The binder, a nanobody, covered a surface of β-strands and adjoining loops on a DUF4377 domain-containing protein from Dysgonomonas. Exposed aromatic and aliphatic side chains lay there among serines and charged residues.

Target: MHKSILALLGIILFLGSCTNNKNVERLTVASDYGACVGVVPQKCLWIKAEGSDQWEFWYSDIEGFNYEPGYEYVLEVKRESVALPAADQSSIKYVLEKVISKTRKQSEGLPM

Starting nanobody: EVQLVESGGGLVQAGGSLRLSCVASGITLSSYENAWYRQPPGNERDWVATISRFFTDYADSVKGRFTVSRDNAKNTLYLQMNSLEPEDTATYYCWDQVYKIWGQGTLVTVSS

A model of the two together, with the target as the first chain:
């Protein structure tokens, strides 16, 4: 009587949260890490966003991506909102959707 | 020293508007991820909006009413808040993903 109604409402709420306007972004990943500084000195991927001619550091994880130096990649990366992030947690999770290409080459124009 | 300083909070009637600013010093706001969070009285911090070079995204409760933007020349993050509701009453904080730092907050009070 009462449990079935609550289960249906719970399912509806979860489905609504999961289906919202999450976009796939196309990113070019350089063949080498860069030395970046965030909370501490670290290595970061170099990324070009679609339509950009500038390499920039990427400080997030890309879930499912196994980066190998020596290859330039083009990826499709899905971003997903974290519905209830903790205060020190990013609100966005990045998940590898597809490897468009993986090319053995040295990326050009990487900043020093 | 690295810090983020929010301003623009205050008392406003329901239906009104406010524009919050967050000025960064000691760092340059990157094209990476910055966010606004808010902490209602007696509650935990909740995510409000995120801006990066790829996208902007909003919590469902503020979508269509709030707009996040960034002026890199002024090293400033903005939150335009329109059609304010009493439920928007909170201390608003800006967040930088690269350095994982918070500002000190600015109080917004929306009276009915």
């Amino acid at each position: 009587m009462h449990k079935s109604i609550l289960a249906l409402l719970g399912i509806i709420l979860f489905l609504g949260s999961c289906t919202n306007n999450k976009n796939v972004e196309r990113l070019t990943v350089a063949s080498d890490y860069g030395a970046c500084v965030g909370v501490v000195p670290q290595k970061c991927l170099w990324i070009k966003a679609e339509g950009s001619d500038q390499w920039e550091f990427w400080y997030s994880d890309i879930e499912g991506f196994n980066y190998e130096p020596g290859y330039e990649y083009v990826l499709e990366v899905k971003r997903e909102s974290v519905a209830l992030p903790a205060a020190d947690q990013s609100s966005i999770k990045y998940v590898l959707e597809k490897v468009i290409s993986k090319t053995r080459k040295q990326s050009e124009g990487l900043p020093m | 020293e690295v810090q983020l300083v929010e301003s623009g909070g205050g008392l406003v009637q329901a239906g009104g508007s406010l524009r919050l600013s967050c000025v960064a010093s000691g760092i340059t706001l990157s094209s990476y991820e910055n966010a606004w969070y808010r902490q209602p009285p007696g509650n935990e911090r909740d995510w409000v909006a995120t801006i990066s070079r790829f996208f902007t995204d909003y919590a469902d409760s503020v979508k269509g009413r709030f707009t996040v933007s960034r002026d890199n020349a002024k090293n400033t993050l903005y939150l335009q808040m329109n059609s304010l509701e009493p439920e928007d009453t909170a201390t608003y904080y800006c967040w930088d993903q690269v350095y994982k730092i918070w500002g000190q907050g600015t109080l917004v009070t929306v009276s009915s």

All structures and outcomes came from computational prediction, and none was measured in an assay. Residues were numbered sequentially along each chain, not by an antibody scheme. Every mutation was in the binder, and each variant was built on and compared with the running best, initially the starting nanobody.

## Variant 1

p.Phe54Met/p.Val98Thr changed CDR2 Phe54, which packed on target Glu25, Ala49 and Trp58, and CDR3 Val98, which touched target Tyr59 and formed a backbone hydrogen bond with target Val39. Grafting the pair onto the running best left its predicted grip about unchanged, and neither was kept. Met54 made only faint contact, while Thr98, shaped much like valine, preserved both interactions and added target Gly38.

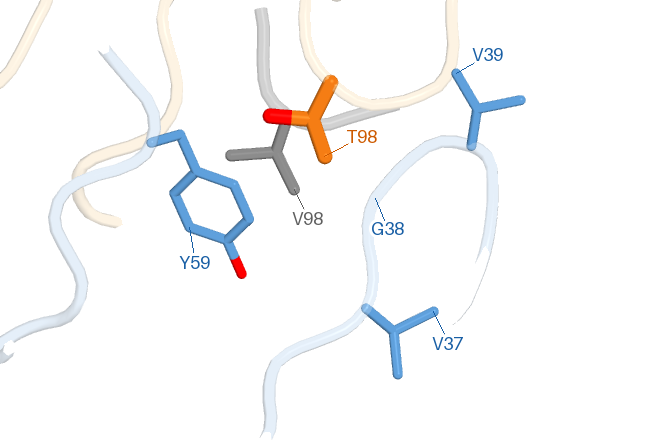
p.Val98Thr near target Val39 and Tyr59, with the old side chain gray, the new one orange and target residues blue. The close-ups each come from a single predicted structure, whose polar contacts are dashed; the text counts only contacts that most of the models share.

## Variant 2

p.Thr56Ile/p.Tyr99Asp replaced CDR2 Thr56, which had no stable contact, and CDR3 Tyr99, which lay against target Gly38. For this variant, the interface was predicted to bind worse. The binder could not be placed reliably, leaving the cause unresolved.

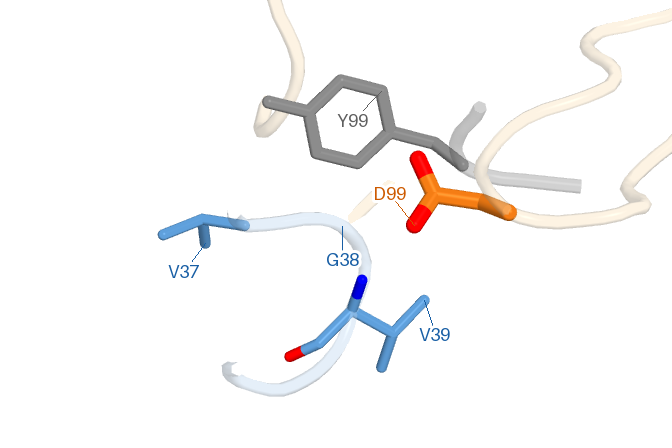
p.Tyr99Asp near target Val37, Gly38 and Val39.

## Variant 3

p.Gln97Tyr altered a CDR3 residue that only grazed target Ser60 and Ser90. It was computed to be favorable for binding and joined the running best. Tyr97 packed on target Tyr59, Gln89 and Ser90, so the broad ring probably filled space that glutamine had left open between the loops.

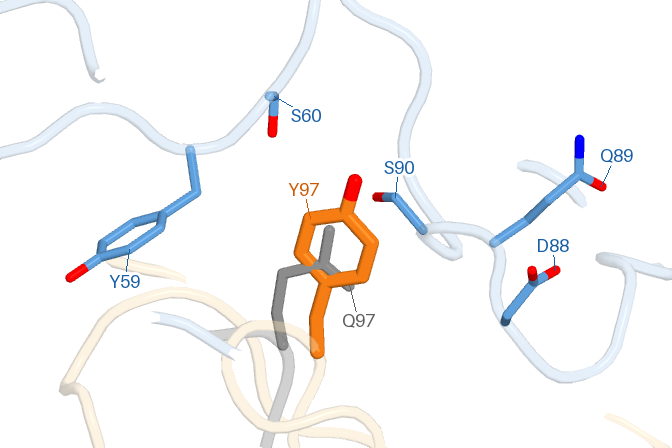
p.Gln97Tyr near target Tyr59, Gln89 and Ser90.

## Variant 4

p.Phe54Tyr/p.Tyr97His changed Phe54, now against target Leu27, Ala49 and Trp58, and the newly introduced Tyr97. In silico, the pair lowered affinity. Tyr54 touched target Glu25 and Ala49 but not Leu27 or Trp58, and the smaller His97 retained only target Ser90. Either loss of packing could have been responsible.

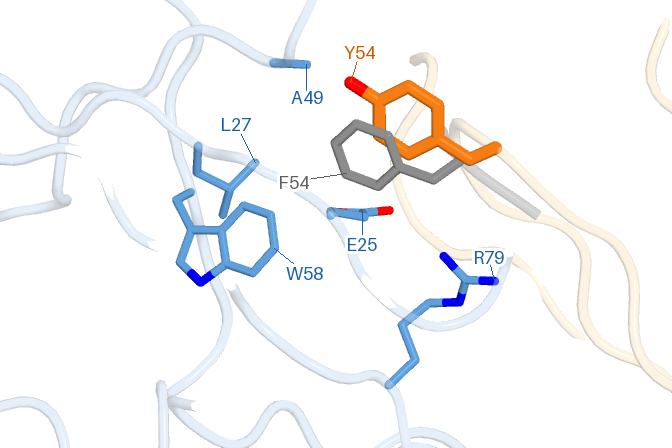
p.Phe54Tyr near target Glu25, Leu27, Ala49 and Trp58.

## Variant 5

p.Phe54Leu alone replaced the ring that rested on target Leu27, Ala49 and Trp58. Relative to the running best, it gave a roughly equivalent predicted binder and was not adopted. Leu54 packed on target Glu25 and Trp58, suggesting that this largely nonpolar patch did not require an aromatic partner.

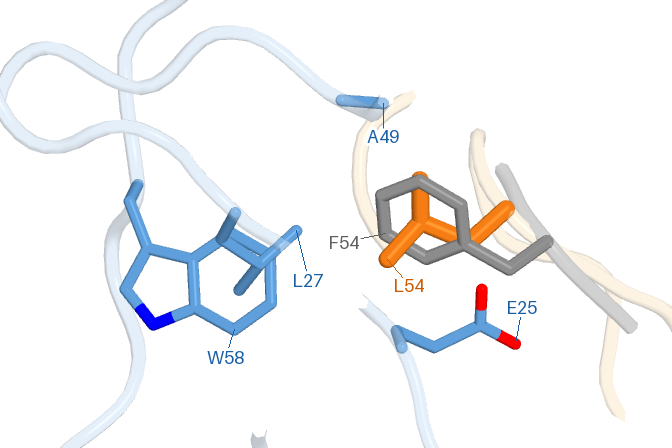
p.Phe54Leu near target Glu25, Leu27 and Trp58.

## Variant 6

p.Tyr32Leu removed a CDR1 tyrosine that packed on target Trp58 and Tyr59 and hydrogen-bonded to target Ser60 and the Tyr59–Ser60 backbone. The prediction: a much worse binder. No reliable pose emerged, plausibly because leucine offered neither a flat ring nor a hydroxyl.

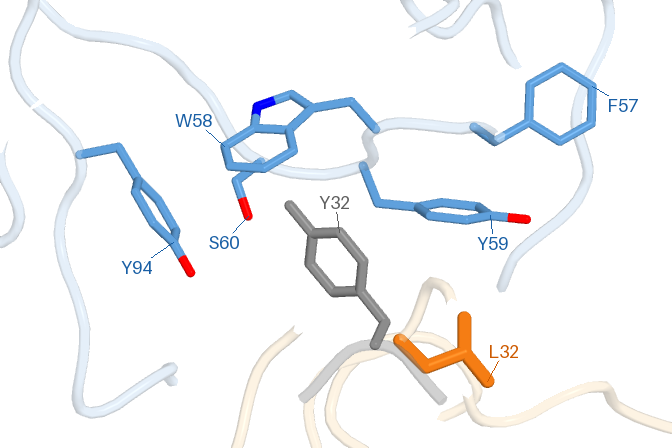
p.Tyr32Leu near target Trp58, Tyr59 and Ser60.

## Variant 7

p.Tyr32Asn/p.Glu33Leu/p.Val98Leu changed the same tyrosine, its neighbor Glu33, which hydrogen-bonded to target Ser90 and Ser91, and Val98, which touched target Tyr59. Grafting these onto the running best greatly loosened its modelled grip. The binding mode became uncertain. Both CDR1 mutations disturbed hydrogen-bonding positions, but their effects could not be separated from that of Leu98.

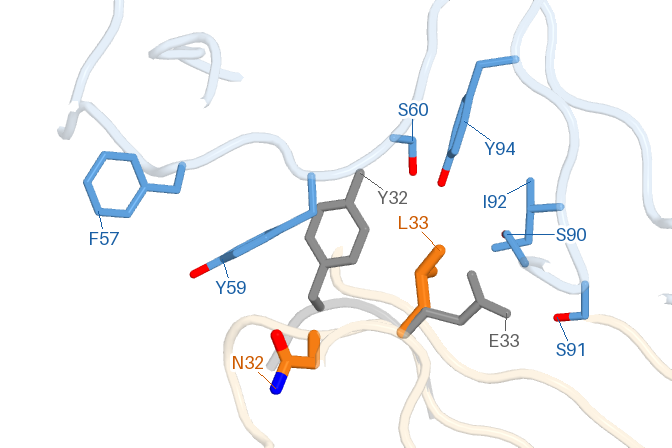
p.Glu33Leu and p.Tyr32Asn, overlaid on the earlier design's pose, near target Tyr59, Ser60, Ser90 and Ser91.

## Variant 8

p.Glu33Leu/p.Phe55Tyr/p.Tyr99Ser replaced serine-bound Glu33, CDR2 Phe55, which packed on target Arg79 and Ile92, and Tyr99, which now only brushed target Val37–Val39. For this variant, the computed interface was far weaker, with no dependable pose. Leucine's inability to accept hydrogen bonds was one possible cause among the three changes.

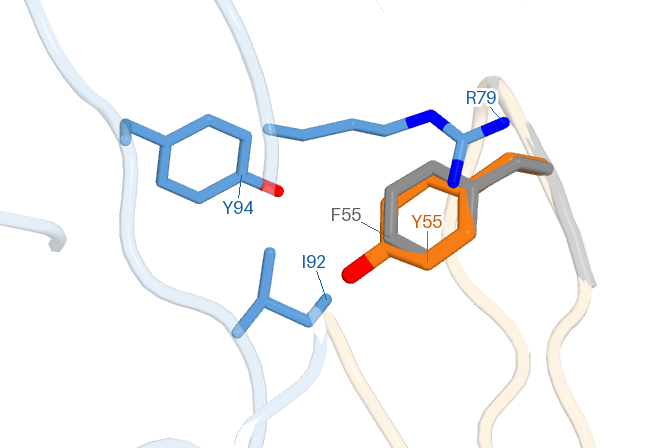
p.Phe55Tyr, overlaid on the earlier design's pose, near target Arg79, Ile92 and Tyr94.

## Variant 9

p.Tyr32Leu/p.Ala35Thr/p.Arg53Tyr changed Tyr32 at target Trp58–Ser60, CDR1 Ala35, which grazed target Ser91, and CDR2 Arg53, which formed a salt bridge with target Glu56. The combination was predicted to be strongly unfavorable for binding. Leu32 still packed on target Trp58 and Tyr59 but made no hydrogen bonds, Thr35 added little, and Tyr53 traded the salt bridge for packing on target Ile47 and Ala49. Given variant 6, Leu32 alone could have explained the decline.

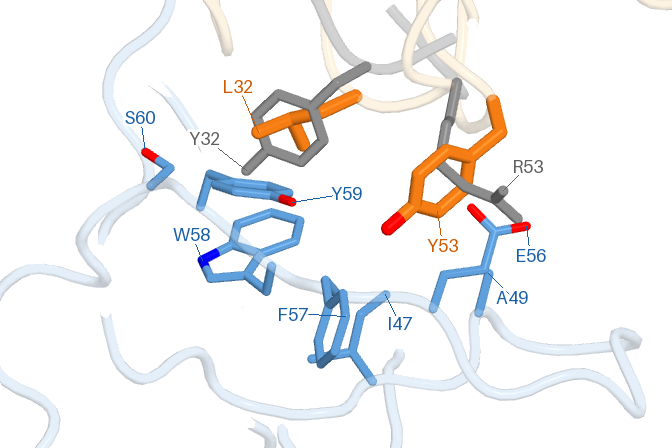
p.Tyr32Leu and p.Arg53Tyr near target Ile47, Glu56, Trp58 and Tyr59.

## Variant 10

p.Ser52Lys/p.Arg53Leu/p.Tyr99Phe altered CDR2 Ser52, which lacked a steady partner, the salt-bridging Arg53 and the loosely engaged Tyr99. In silico, affinity fell. Lys52 hydrogen-bonded to target Ser90 and packed on Ile92 and Tyr94, Leu53 lay on target Glu56 and Trp58, and Phe99 touched target Gly38. These gains were apparently outweighed, perhaps by loss of the salt bridge, of a hydrogen bond from binder Tyr32 and of binder Phe54's contact with target Trp58.

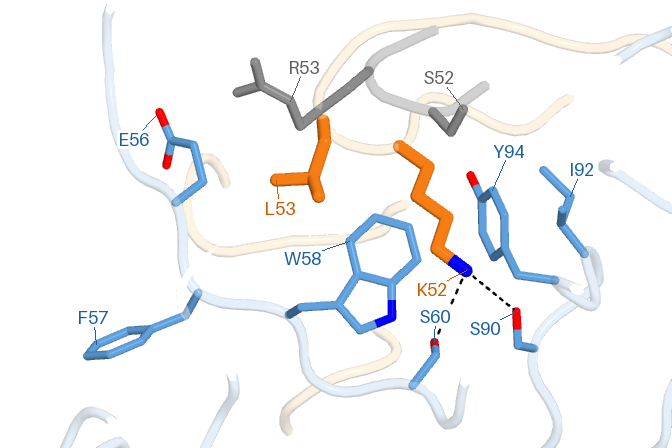
p.Arg53Leu and p.Ser52Lys near target Glu56, Trp58, Ser90 and Tyr94.

## Variant 11

p.Ser31Asn/p.Arg53Trp/p.Phe54Leu changed CDR1 Ser31, then without stable contact, Arg53 at target Glu56, and Phe54 at target Leu27, Ala49 and Trp58. Relative to the running best, the result was a better predicted binder, and all three were carried forward. Asn31 hydrogen-bonded to target Glu56, Trp53 spread across target Ile47, Lys48, Ala49, Glu56 and Trp58, and Leu54 packed on target Glu25, Leu27 and Trp58. The large indole may have more than compensated for the salt bridge, although its contribution was not isolated.

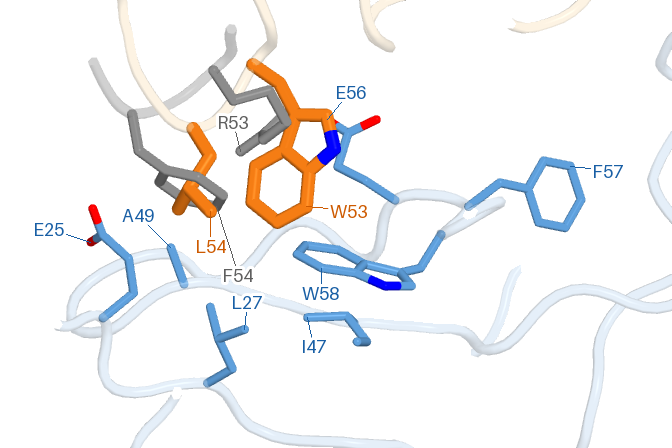
p.Arg53Trp and p.Phe54Leu near target Leu27, Ile47, Ala49, Glu56 and Trp58.

## Variant 12

p.Glu33Tyr replaced the carboxylate that hydrogen-bonded to target Ser90 and to both the side chain and backbone of target Ser91. The computed result: a far worse binder, with no settled position on the target. A bulky phenol probably could not reproduce this compact polar network.

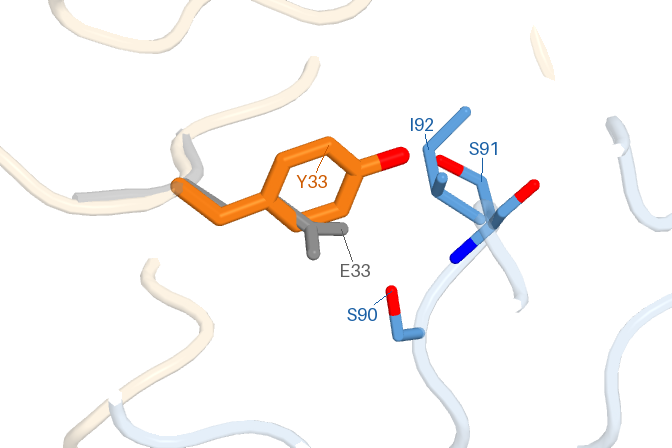
p.Glu33Tyr, overlaid on the earlier design's pose, near target Ser90, Ser91 and Ile92.

## Variant 13

p.Asp57Ser/p.Val98Gln changed CDR2 Asp57, salt-bridged to target Arg79, and Val98, which contacted target Val39 and Tyr59. Grafting the pair onto the running best sharply loosened its predicted grip. Ser57 had no lasting contact, and Gln98 exchanged the backbone bond to target Val39 for hydrogen bonds to target Val37 and Tyr59. Binder Glu33 also let go of target Ser91, so the damage may have extended beyond the mutated sites.

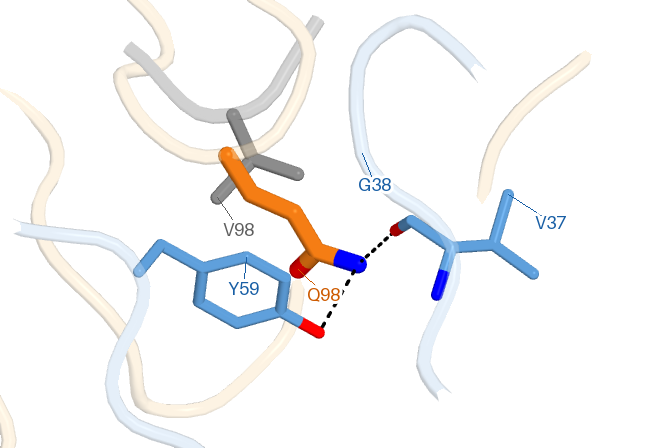
p.Val98Gln near target Val37, Gly38 and Tyr59.

## Variant 14

p.Phe55Tyr added a hydroxyl to the ring packed on target Arg79, Ile92 and Tyr94. For this variant, the interface was expected to bind worse. Tyr55 kept that packing and gained a hydrogen bond to target Tyr94, so the contacts did not explain the decline.

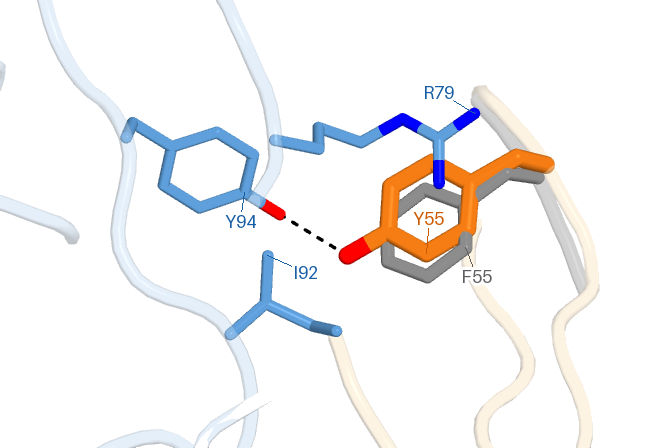
p.Phe55Tyr near target Arg79, Ile92 and Tyr94.

## Variant 15

p.Leu54Tyr replaced the leucine lying on target Glu25, Leu27 and Trp58. It was modelled as unfavorable for binding. Tyr54 only skimmed target Glu50, and neighboring binder Trp53 lost target Ile47. As in variant 4, tyrosine missed target Leu27 and Trp58, suggesting that its hydroxyl fitted this patch poorly.

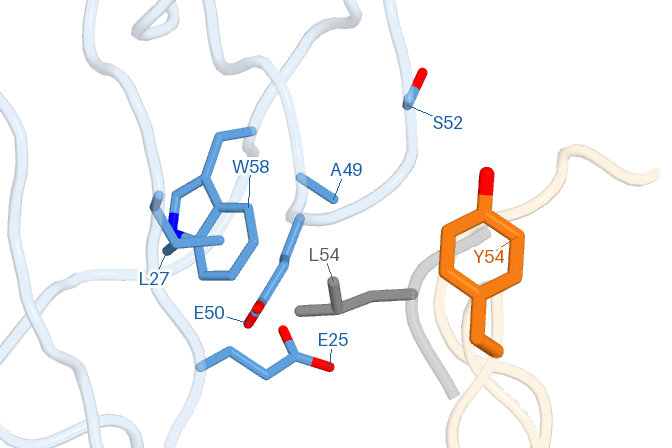
p.Leu54Tyr near target Glu25, Leu27, Glu50 and Trp58.

## Variant 16

p.Ser52Thr/p.Tyr99Gln changed the unengaged Ser52 and Tyr99, which again rested on target Gly38. In silico, the pair raised affinity, and both entered the running best. Thr52 lightly touched target Tyr94, while Gln99 hydrogen-bonded to the backbone of target Gly38. An amide may have suited this exposed backbone better than a ring, but neither mutation was tested alone.

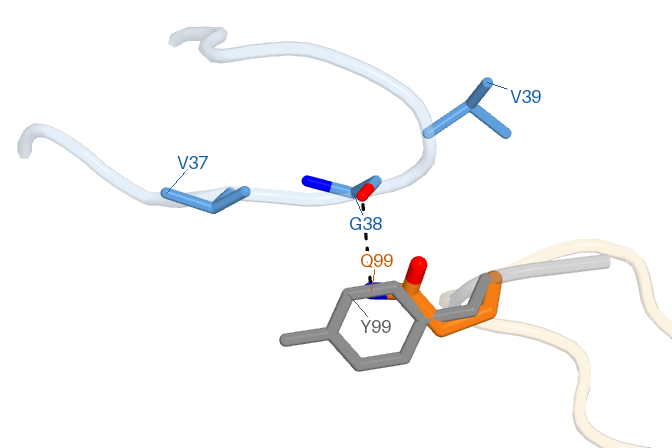
p.Tyr99Gln near target Val37, Gly38 and Val39.

## Variant 17

p.Tyr32Pro/p.Tyr97Trp replaced Tyr32 at target Trp58–Ser60 and Tyr97 at target Gln89 and Ser90. Relative to the running best, this made a much poorer predicted binder. Trp97 maintained the existing packing, whereas Pro32 made no hydrogen bonds and scarcely reached target Tyr59, making proline the likelier cause.

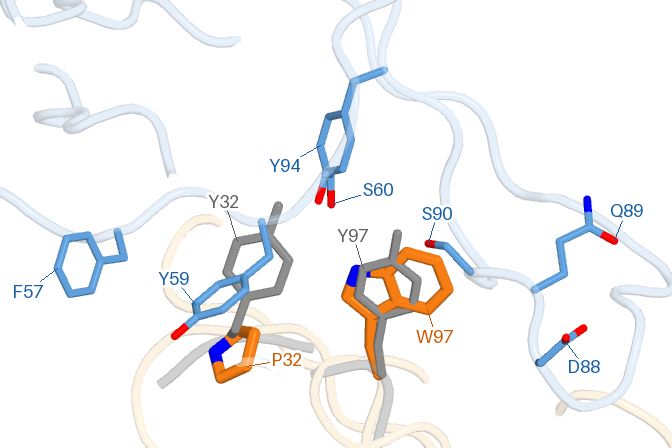
p.Tyr97Trp and p.Tyr32Pro near target Tyr59, Ser60, Gln89 and Ser90.

## Variant 18

p.Glu33Gln/p.Val98Tyr changed Glu33, bonded to target Ser90 and Ser91, and Val98, set against target Val39 and Tyr59. The prediction: a far worse binder, lacking a trustworthy pose. The serine loop may have needed a charged acceptor, or Tyr98 may have been too large.

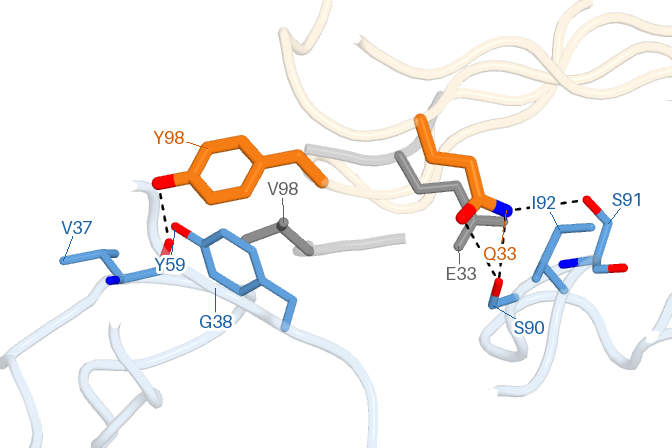
p.Val98Tyr and p.Glu33Gln, overlaid on the earlier design's pose, near target Tyr59, Ser90 and Ser91.

## Variant 19

p.Tyr32Asn alone replaced the tyrosine that packed and hydrogen-bonded along target Trp58–Ser60. Grafting it onto the running best greatly loosened its computed grip. Asn32 touched target Tyr59 and bonded to the backbone of target Phe57, but lost Trp58 and Ser60. Like leucine and proline, it apparently could not supply both broad packing and a far-reaching polar group.

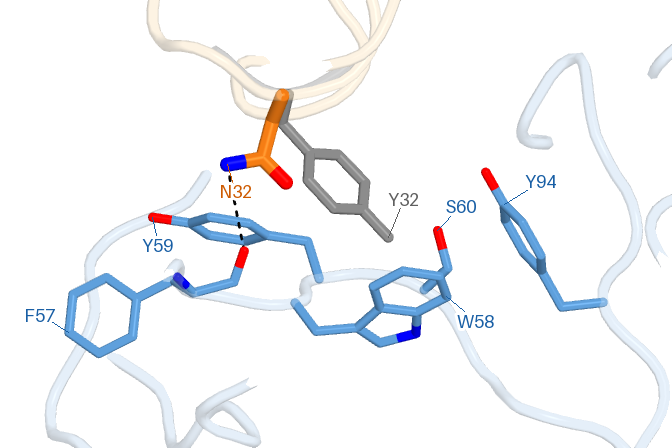
p.Tyr32Asn near target Phe57, Trp58, Tyr59 and Ser60.

## Final design and target preferences

The best design was variant 16, carrying p.Ser31Asn/p.Ser52Thr/p.Arg53Trp/p.Phe54Leu/p.Tyr97/p.Tyr99Gln at its six changed positions, with Tyr97 inherited from variant 3. It was predicted to bind far better than the starting nanobody, with a confidently modelled interface.

Final nanobody: EVQLVESGGGLVQAGGSLRLSCVASGITLSNYENAWYRQPPGNERDWVATITWLFTDYADSVKGRFTVSRDNAKNTLYLQMNSLEPEDTATYYCWDYVQKIWGQGTLVTVSS

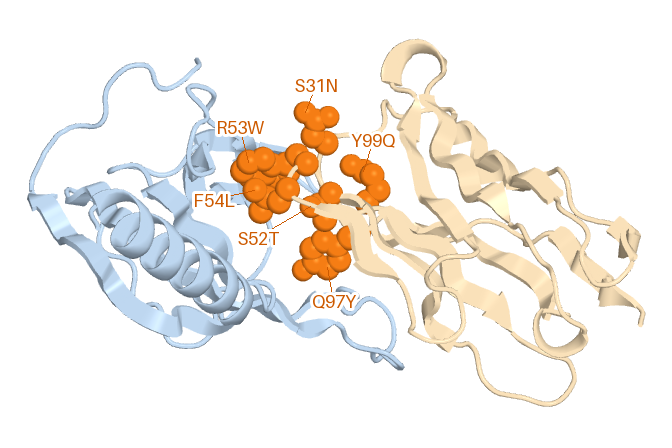
The final complex, with the target pale blue, the binder pale orange and side chains that differ from the start as orange spheres.

The predictions favored two CDR1 anchors: Tyr32, packed and hydrogen-bonded along target Trp58–Ser60, and Glu33, bonded to target Ser90 and Ser91. Every variant that replaced either fared much worse.

In CDR2, they favored nonpolar coverage of the target's strands, with Trp53 across Ile47, Ala49, Glu56 and Trp58, leucine or phenylalanine at binder position 54 against Leu27 and Trp58, and Phe55 on Arg79, Ile92 and Tyr94. In CDR3, they favored Tyr97 against target Gln89 and Ser90, a compact residue 98 bonded through its backbone to target Val39, and Gln99 at target Gly38, alongside an intact salt bridge from CDR2 Asp57 to target Arg79. Support for Trp53, Asp57, residue 98 and Gln99 came only from combined mutations.

Besides changing either anchor, the predictions disfavored tyrosine at binder positions 54 and 55 and, less certainly, larger residues at 98. An added hydrogen bond did not by itself ensure better predicted binding.